# Substitutions in a minibinder against a Campylobacter cell division protein

Target, possibly one domain of the protein: MKDEISMDELSYEVSILLEAALFYAGVKKEKLAKATEIYIENIDEILSNSNVQGVDEVIAVIDFMKKNYTEIFK

Starting binder, 89 residues: QNLKHLSESLRRLVIFFMLLARRIMRRLRRGEDGVEELIRLLRELASKVLRRVDESDDDEEEKEFVKRMVRSILREADLIARRRRRRQQ

Computed backbone of the complex, before any changes:
Amino acid sequence: MKDEISMDELSYEVSILLEAALFYAGVKKEKLAKATEIYIENIDEILSNSNVQGVDEVIAVIDFMKKNYTEIFK
Amino acid sequence: QNLKHLSESLRRLVIFFMLLARRIMRRLRRGEDGVEELIRLLRELASKVLRRVDESDDDEEEKEFVKRMVRSILREADLIARRRRRRQQ
């Protein structure tokens, strides 16, 4: 099957890239799964009143996490 | 927690669905063009998630939570899209 990339492949790639970003931002490796849940739970609150786009969206949510979820960071 | 007891591949699909949904909602609320194809993609992904949940051996309460969350997100997207079309009439 000479195909386009599947939803499974996309979900895997997106997941590991988000975890890598969280890890390099300082999240403890054993907390990465919890951190991705926290990230998703806070997207709307952080971005609803903001015009940030692209990578700055991710940075804004992670910056919020650094301030409010210190226990998952190194 | 809510996603912690799912298989890893199902958990990743749910995460991807939620990221895509948040993106689409943000664009819809801003009145941006080109979201219709993204909504079709979101519906396709939702169907895959729901099918995988039905096939999984995971806890029934957690499965129901995921189903309700997916359906709620699709309903919200549809409502926002309908409000945009009505305003343009």

The site was largely helical, with nonpolar patches around target Met7 and Ile40 bordered by the acidic target residues Asp8, Glu19, Asp44 and Glu57. Binder helix 1 lay across it, while helix 2 covered target Met7 and Asp8. All structures and binding effects here were computed, not measured, and may be mistaken. Residues belong to the binder unless labelled as the target's.

## Step 1: Ile15Val, Met25Lys

In helix 1, Ile15 rested on target Ile40, and Met25 had no lasting contact. The predicted effect of the pair was stronger binding, and it became the running best. Val15 touched target Thr36 as well as Ile40, and Lys25 formed a salt bridge with target Asp44. Either the snug fit or the charge pairing could have been responsible.

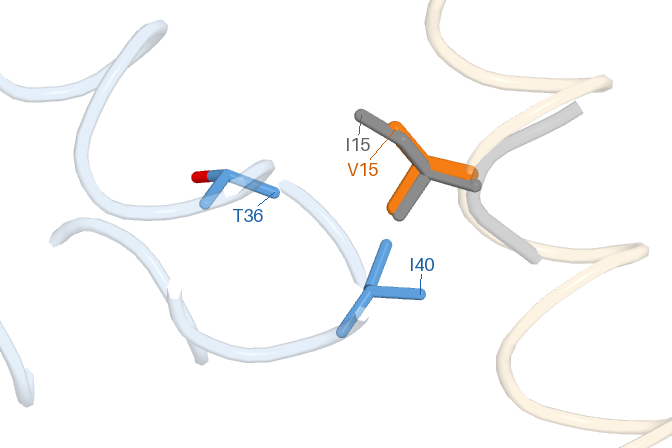
Ile15Val beside target Thr36 and Ile40, with the old side chain gray, the new one orange and target residues blue. These views use one predicted model apiece and draw its polar contacts as dashes; the text goes by what most predictions agree on, which may be fewer bonds.

## Step 2: Arg23Asn, Arg26Leu, Leu45Val

Both arginines paired with target Glu57, Arg26 also touched target Leu47, and Leu45 in helix 2 met target Met7. The predicted binding verdict was unfavorable. Val45 kept its contact, but Asn23 and Leu26 found no partner, suggesting that the positive charges mattered.

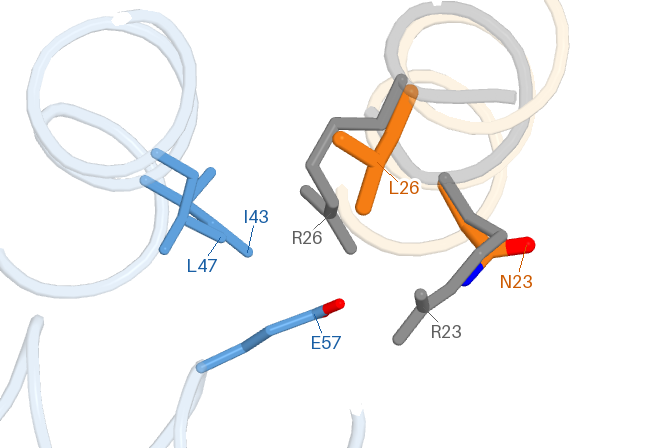
Arg26Leu and Arg23Asn near target Ile43, Leu47 and Glu57.

## Step 3: Leu19Glu, Glu32Gln, Leu41Tyr

Leu19 lay against target Tyr39 and Ile40, loop residue Glu32 hydrogen-bonded to target Gln53, and Leu41 touched target Met7. As I read the prediction, this was a large loss for binding. No reliable bound arrangement emerged. Burying a carboxylate at position 19 was a plausible cause.

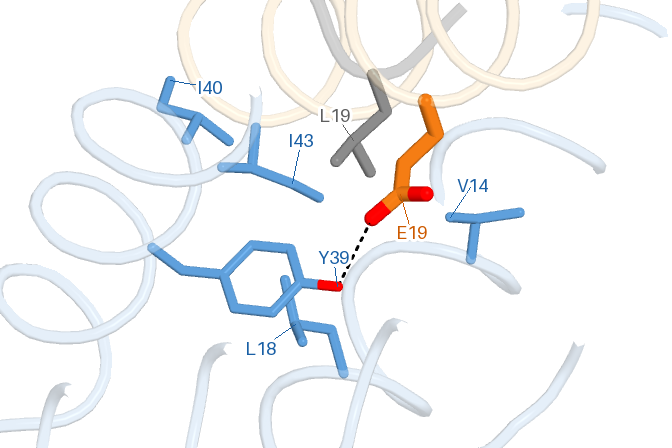
Leu19Glu among target Val14, Leu18, Tyr39, Ile40 and Ile43.

## Step 4: Arg26Glu, Arg29Glu, Glu44Met, Arg52Glu

Arg26 and Arg52 paired with target Glu57 and Asp8 respectively, Arg29 met target Leu47 and Ser48, and Glu44 touched target Met7. Modelled binding was impaired. Glu26 and Glu29 disengaged, Met44 shifted to target Asp3, and Glu52 sat near target Asp8. The acidic surface probably repelled the new acids.

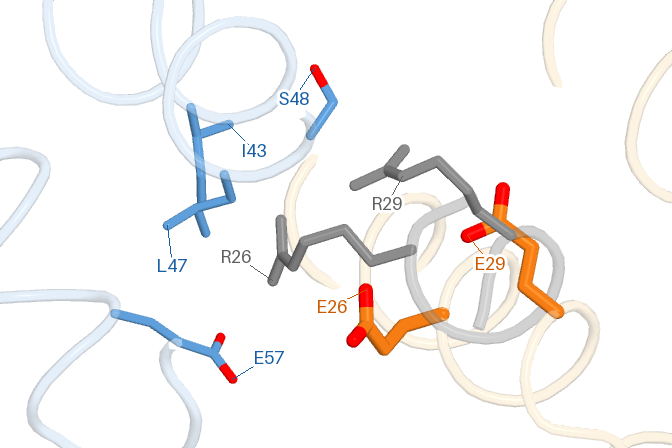
Arg26Glu and Arg29Glu near target Leu47, Ser48 and Glu57.

## Step 5: Leu13Lys, Leu45Ile

Both leucines pressed against target Met7. The expected effect of replacing them was weaker binding. Ile45 stayed in contact, but Lys13 paired with target Asp8 instead, and Arg52 lost that partner. A nonpolar contact had apparently been spent just to relocate a salt bridge.

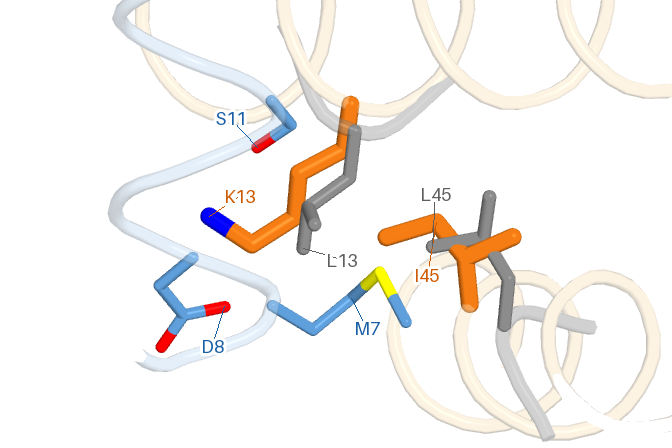
Leu13Lys and Leu45Ile near target Met7, Asp8 and Ser11.

## Step 6: Arg11Asn, Val15Ala, Arg22Glu, Glu44Gln

Arg11 and Arg22 paired with target Glu19 and Asp44 respectively, Val15 touched target Thr36 and Ile40, and Glu44 met target Met7. The computed verdict was strongly unfavorable, and the binder could not be placed reliably. Reversing the charge beside target Asp44 was one suspect among these substitutions.

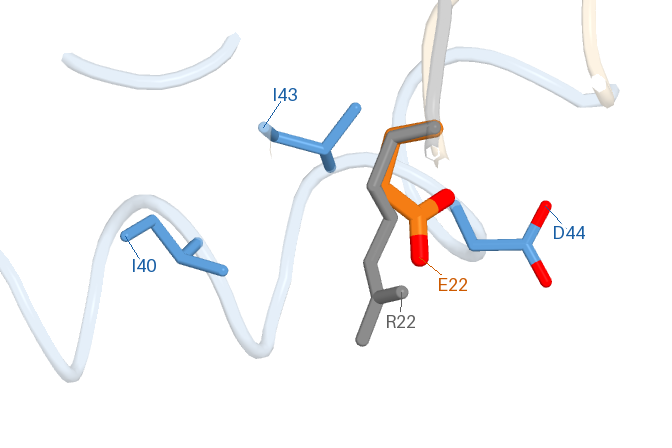
Arg22Glu beside target Ile40, Ile43 and Asp44.

## Step 7: Leu41Ala, Glu44Leu

Both original helix 2 residues leaned on target Met7. I read the result as a predicted loss for binding. Ala41 and Leu44 only grazed that methionine, so looser packing was a possible reason.

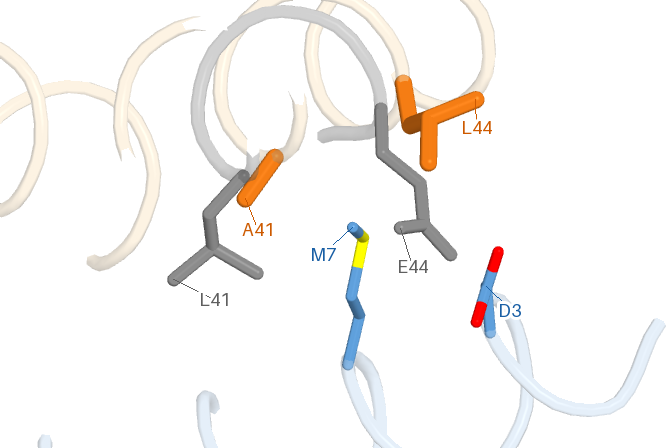
Glu44Leu and Leu41Ala near target Asp3 and Met7.

## Step 8: Arg11Pro, Leu13His, Arg29Met, Arg52Tyr

Arg11, Arg29 and Arg52 engaged the target's Glu19, Leu47 backbone and Asp8 respectively, and Leu13 touched target Met7. Predicted binding was impaired. His13 hydrogen-bonded to target Asp8, but the other new residues had no stable partners. Proline may also have strained helix 1.

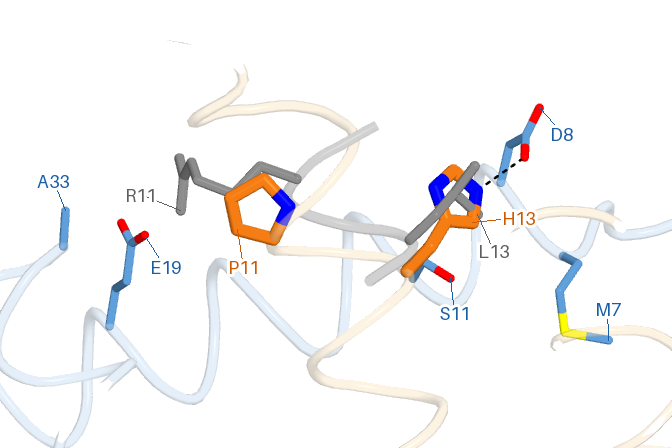
Leu13His and Arg11Pro near target Met7, Asp8, Ser11 and Glu19.

## Step 9: Met18Arg, Arg29Lys, Leu45His

Met18 touched target Ile40, Arg29 met target Leu47 and Ser48, and Leu45 touched target Met7. The modelled effect was weaker binding. Arg18 gained a salt bridge with target Glu41 and His45 kept its contact, but Lys29 only brushed target Ser48, and Lys25 lost target Asp44. The losses seemingly outweighed the new bridge.

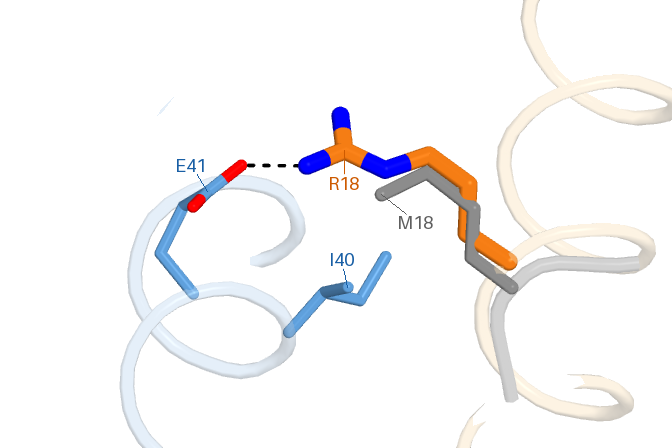
Met18Arg beside target Ile40 and Glu41.

## Step 10: Leu19Ile

Leu19, midway along helix 1, sat against target Tyr39 and Ile40. For this lone substitution, the predicted verdict was strongly unfavorable, with no dependable complex. Isoleucine is similarly hydrophobic but branches closer to the backbone, so the pocket probably selected for shape.

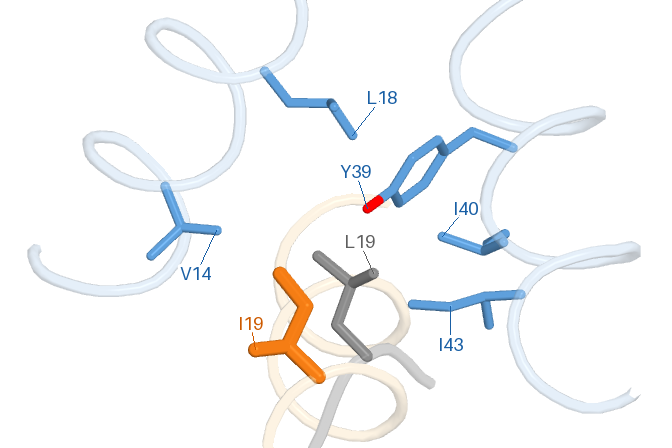
Leu19Ile among target Val14, Leu18, Tyr39, Ile40 and Ile43.

## Step 11: Arg29Glu, Arg30Trp, Lys48Arg

Arg29 hydrogen-bonded to the target backbone at Leu47, as Arg30 did at Ser50 and Val52. Arg30 also paired with target Glu57, and Lys48 with target Asp8. To my reading, this was a computed loss for binding. Glu29 and Trp30 disengaged, while Arg48 touched target Met7 without a salt bridge. The missing polar contacts probably contributed.

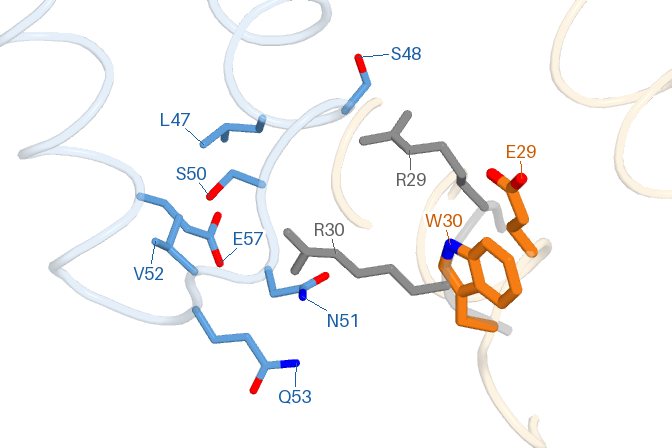
Arg30Trp and Arg29Glu near target Leu47, Ser50, Val52 and Glu57.

## Step 12: Arg29Phe, Arg30Gln, Glu32Pro

The original residues gripped the target stretch from Leu47 to Gln53. Modelled binding was severely impaired, and no credible placement remained. Removing these hydrogen-bonding side chains may have unmoored the end of helix 1, or proline may have distorted the following loop.

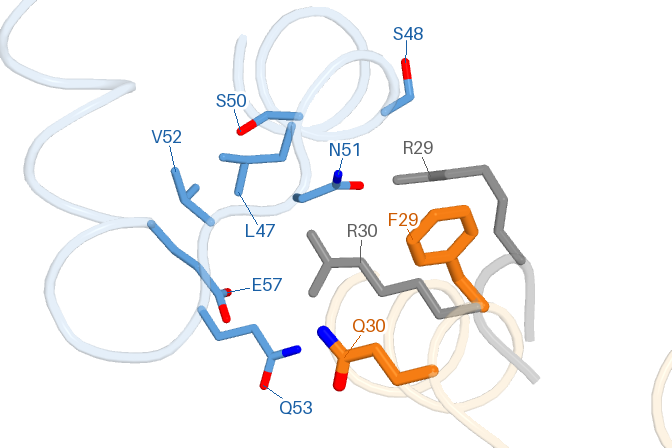
Arg30Gln and Arg29Phe near target Leu47, Ser50, Val52 and Glu57.

## Step 13: Leu13Gln, Val15Ile, Leu41Phe, Leu79Arg

Leu13 and Leu41 touched target Met7, Val15 touched target Thr36 and Ile40, and Leu79 in helix 3 had no partner. The expected effect was weaker binding. Gln13 switched to target Asp8, Ile15 lost target Thr36, Phe41 kept its contact and Arg79 made none. As in steps 5 and 8, a polar residue 13 seemed a poor trade.

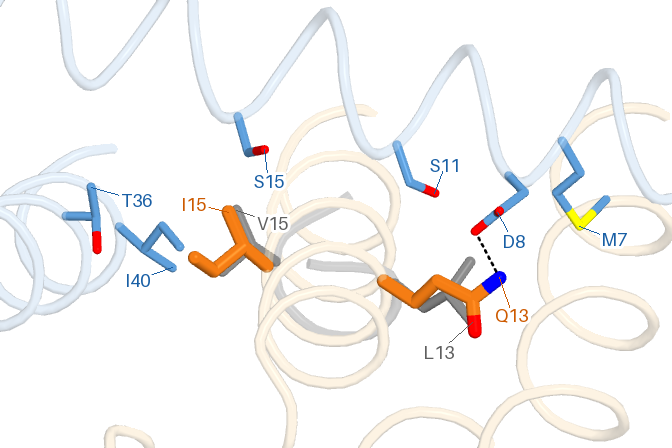
Val15Ile and Leu13Gln near target Met7, Asp8, Thr36 and Ile40.

## Step 14: Arg12His

Arg12 in helix 1 lay over target Ser11, Tyr12 and Ser15. The predicted verdict was favorable, and His12 joined the running best. It kept that packing and hydrogen-bonded to target Ser15, while Phe16 gained target Met7. The compact ring probably suited these small polar neighbors better.

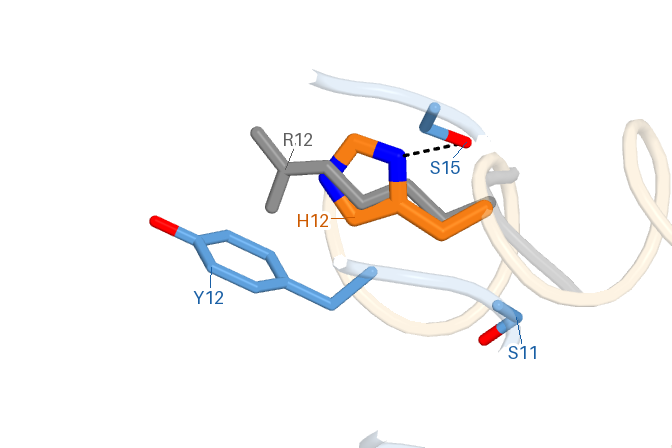
Arg12His beside target Ser11, Tyr12 and Ser15.

## Step 15: Asn2Ser, Lys4Glu, Ser9Arg, Arg22Lys

In the N-terminal loop, Asn2 and Lys4 grazed target Glu37. Ser9 had no partner, and Arg22 engaged target Ile40, Ile43 and Asp44. I saw a predicted gain for binding, and all four substitutions were carried forward. Ser2 hydrogen-bonded to target Glu37, Lys22 kept the salt bridge with target Asp44, and Glu4 and Arg9 made little or no contact. The serine's bond may have helped, but its effect was not isolated.

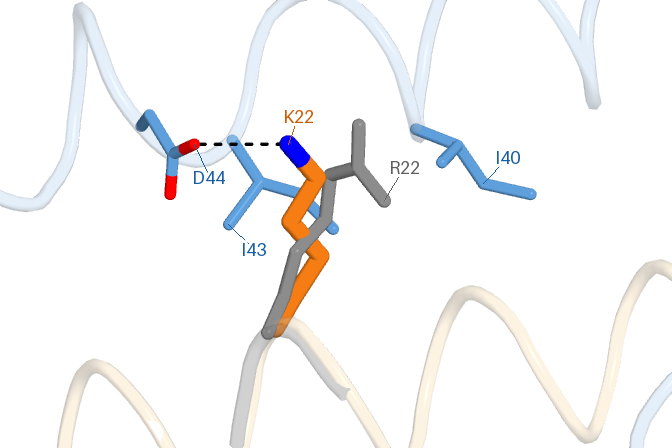
Arg22Lys beside target Ile40, Ile43 and Asp44.

## Step 16: His12Arg, Leu45Ala, Lys48Tyr

His12 hydrogen-bonded to target Ser15, Leu45 and Lys48 touched target Met7, and Lys48 paired with target Asp8. Computed binding was roughly preserved, and the running best stood. Arg12 lost the hydrogen bond, Ala45 made only light contact, and Tyr48 covered target Met7 and hydrogen-bonded to target Asp8. A helix 2 gain may have offset the reversal of step 14.

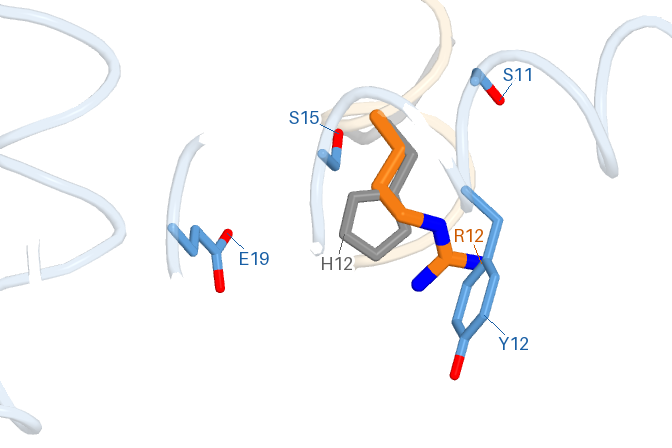
His12Arg near target Ser11, Tyr12, Ser15 and Glu19.

## Step 17: Phe16Leu, Met69Ile

Phe16 touched target Met7, Leu10, Ser11 and Val14, while Met69 in helix 3 had no partner. Binding was predicted to be about as strong as before, and neither substitution was kept. Leu16 retained all but target Met7, and Ile69 stayed out of contact. An aromatic ring at 16 appeared dispensable.

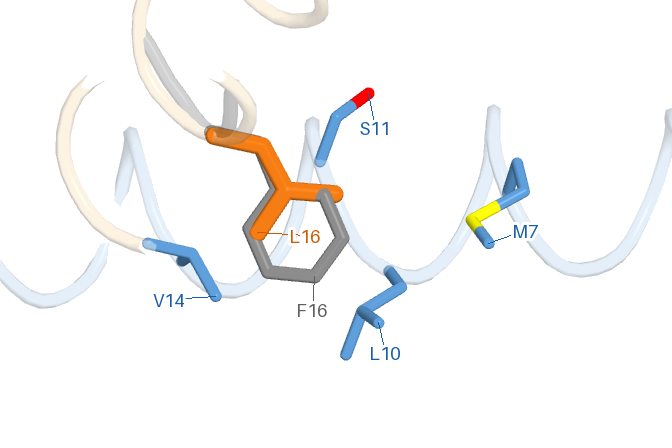
Phe16Leu among target Met7, Leu10, Ser11 and Val14.

## Step 18: Ser2Val, Leu3Glu, Arg26His, Glu44Ala

Ser2 and Leu3 held target Glu37, Arg26 engaged target Leu47 and Glu57, and Glu44 skimmed target Met7. The modelled verdict was strongly unfavorable. Val2, Glu3 and Ala44 disengaged, and His26 kept only target Leu47. Loosening both ends of helix 1 together could explain the size of the drop.

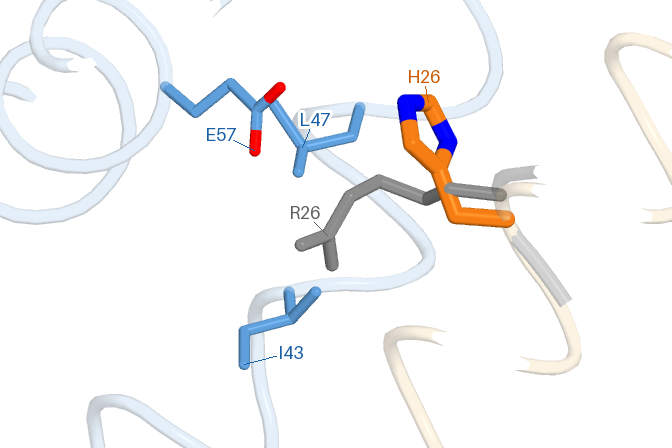
Arg26His near target Ile43, Leu47 and Glu57.

## Step 19: Leu45Ala, Lys48Tyr, Glu76Asp

Leu45 and Lys48 touched target Met7, Lys48 paired with target Asp8, and Glu76 in helix 3 had no partner. I read this as a predicted gain for binding, and it became the running best. Ala45, Tyr48 and Glu44 settled against target Met7 as Leu41 withdrew, and Asp76 made no contact. Alanine may have made room for tyrosine, which fitted step 16, though a contribution from Asp76 could not be excluded.

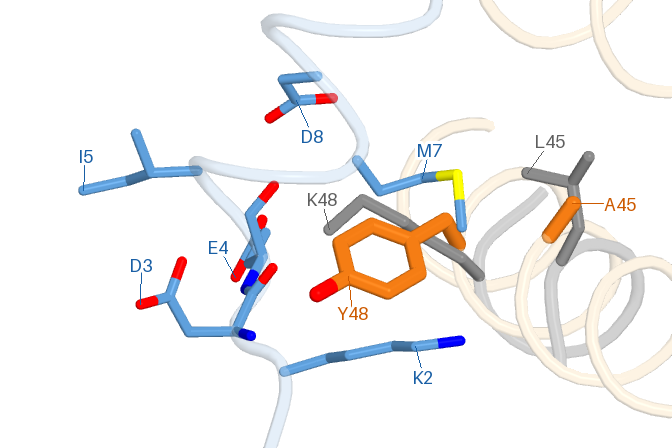
Lys48Tyr and Leu45Ala near target Lys2, Met7 and Asp8.

## The final design

The overall best came from step 19 and was predicted to bind far better than the start. It carried Asn2Ser, Lys4Glu, Ser9Arg, Arg12His, Ile15Val, Arg22Lys, Met25Lys, Leu45Ala, Lys48Tyr and Glu76Asp.

Final binder: QSLEHLSERLRHLVVFFMLLAKRIKRRLRRGEDGVEELIRLLREAASYVLRRVDESDDDEEEKEFVKRMVRSILRDADLIARRRRRRQQ

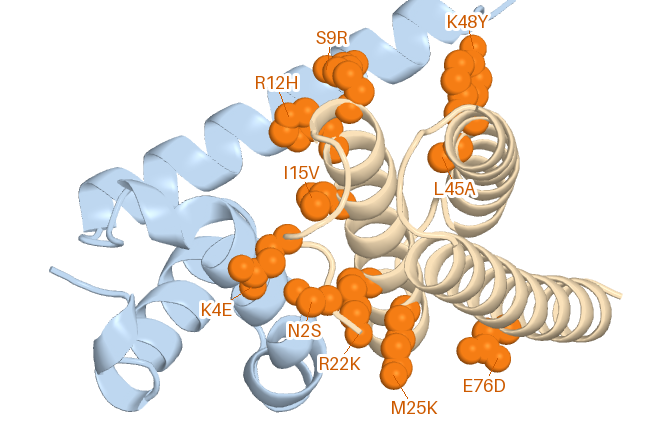
The final complex, with the target pale blue, the binder pale orange and side chains that differ from the start as orange spheres.

## What this target wants from a binder

The predictions favored a nonpolar center on helix 1: leucine at 19 against target Tyr39 and Ile40, valine at 15, phenylalanine or leucine at 16, and leucine at 13 against target Met7. Histidine was preferred to arginine at 12, and Ala45 with Tyr48 gave helix 2 a suitable surface for target Met7.

Around that center, they favored positive side chains at 22 and 25 for target Asp44, at 23, 26 and 30 for target Glu57, at 11 for target Glu19 and at 52 for target Asp8. Ser2 and Leu3 held target Glu37 at one end, while Arg29, Arg30 and Glu32 held the target's Ser48 to Gln53 stretch at the other.

They disfavored even isoleucine at 19. On less direct evidence from grouped substitutions, they also disfavored polar residues at 13, acids at 19, 22, 26 or 29, and giving up the arginines at the end of helix 1.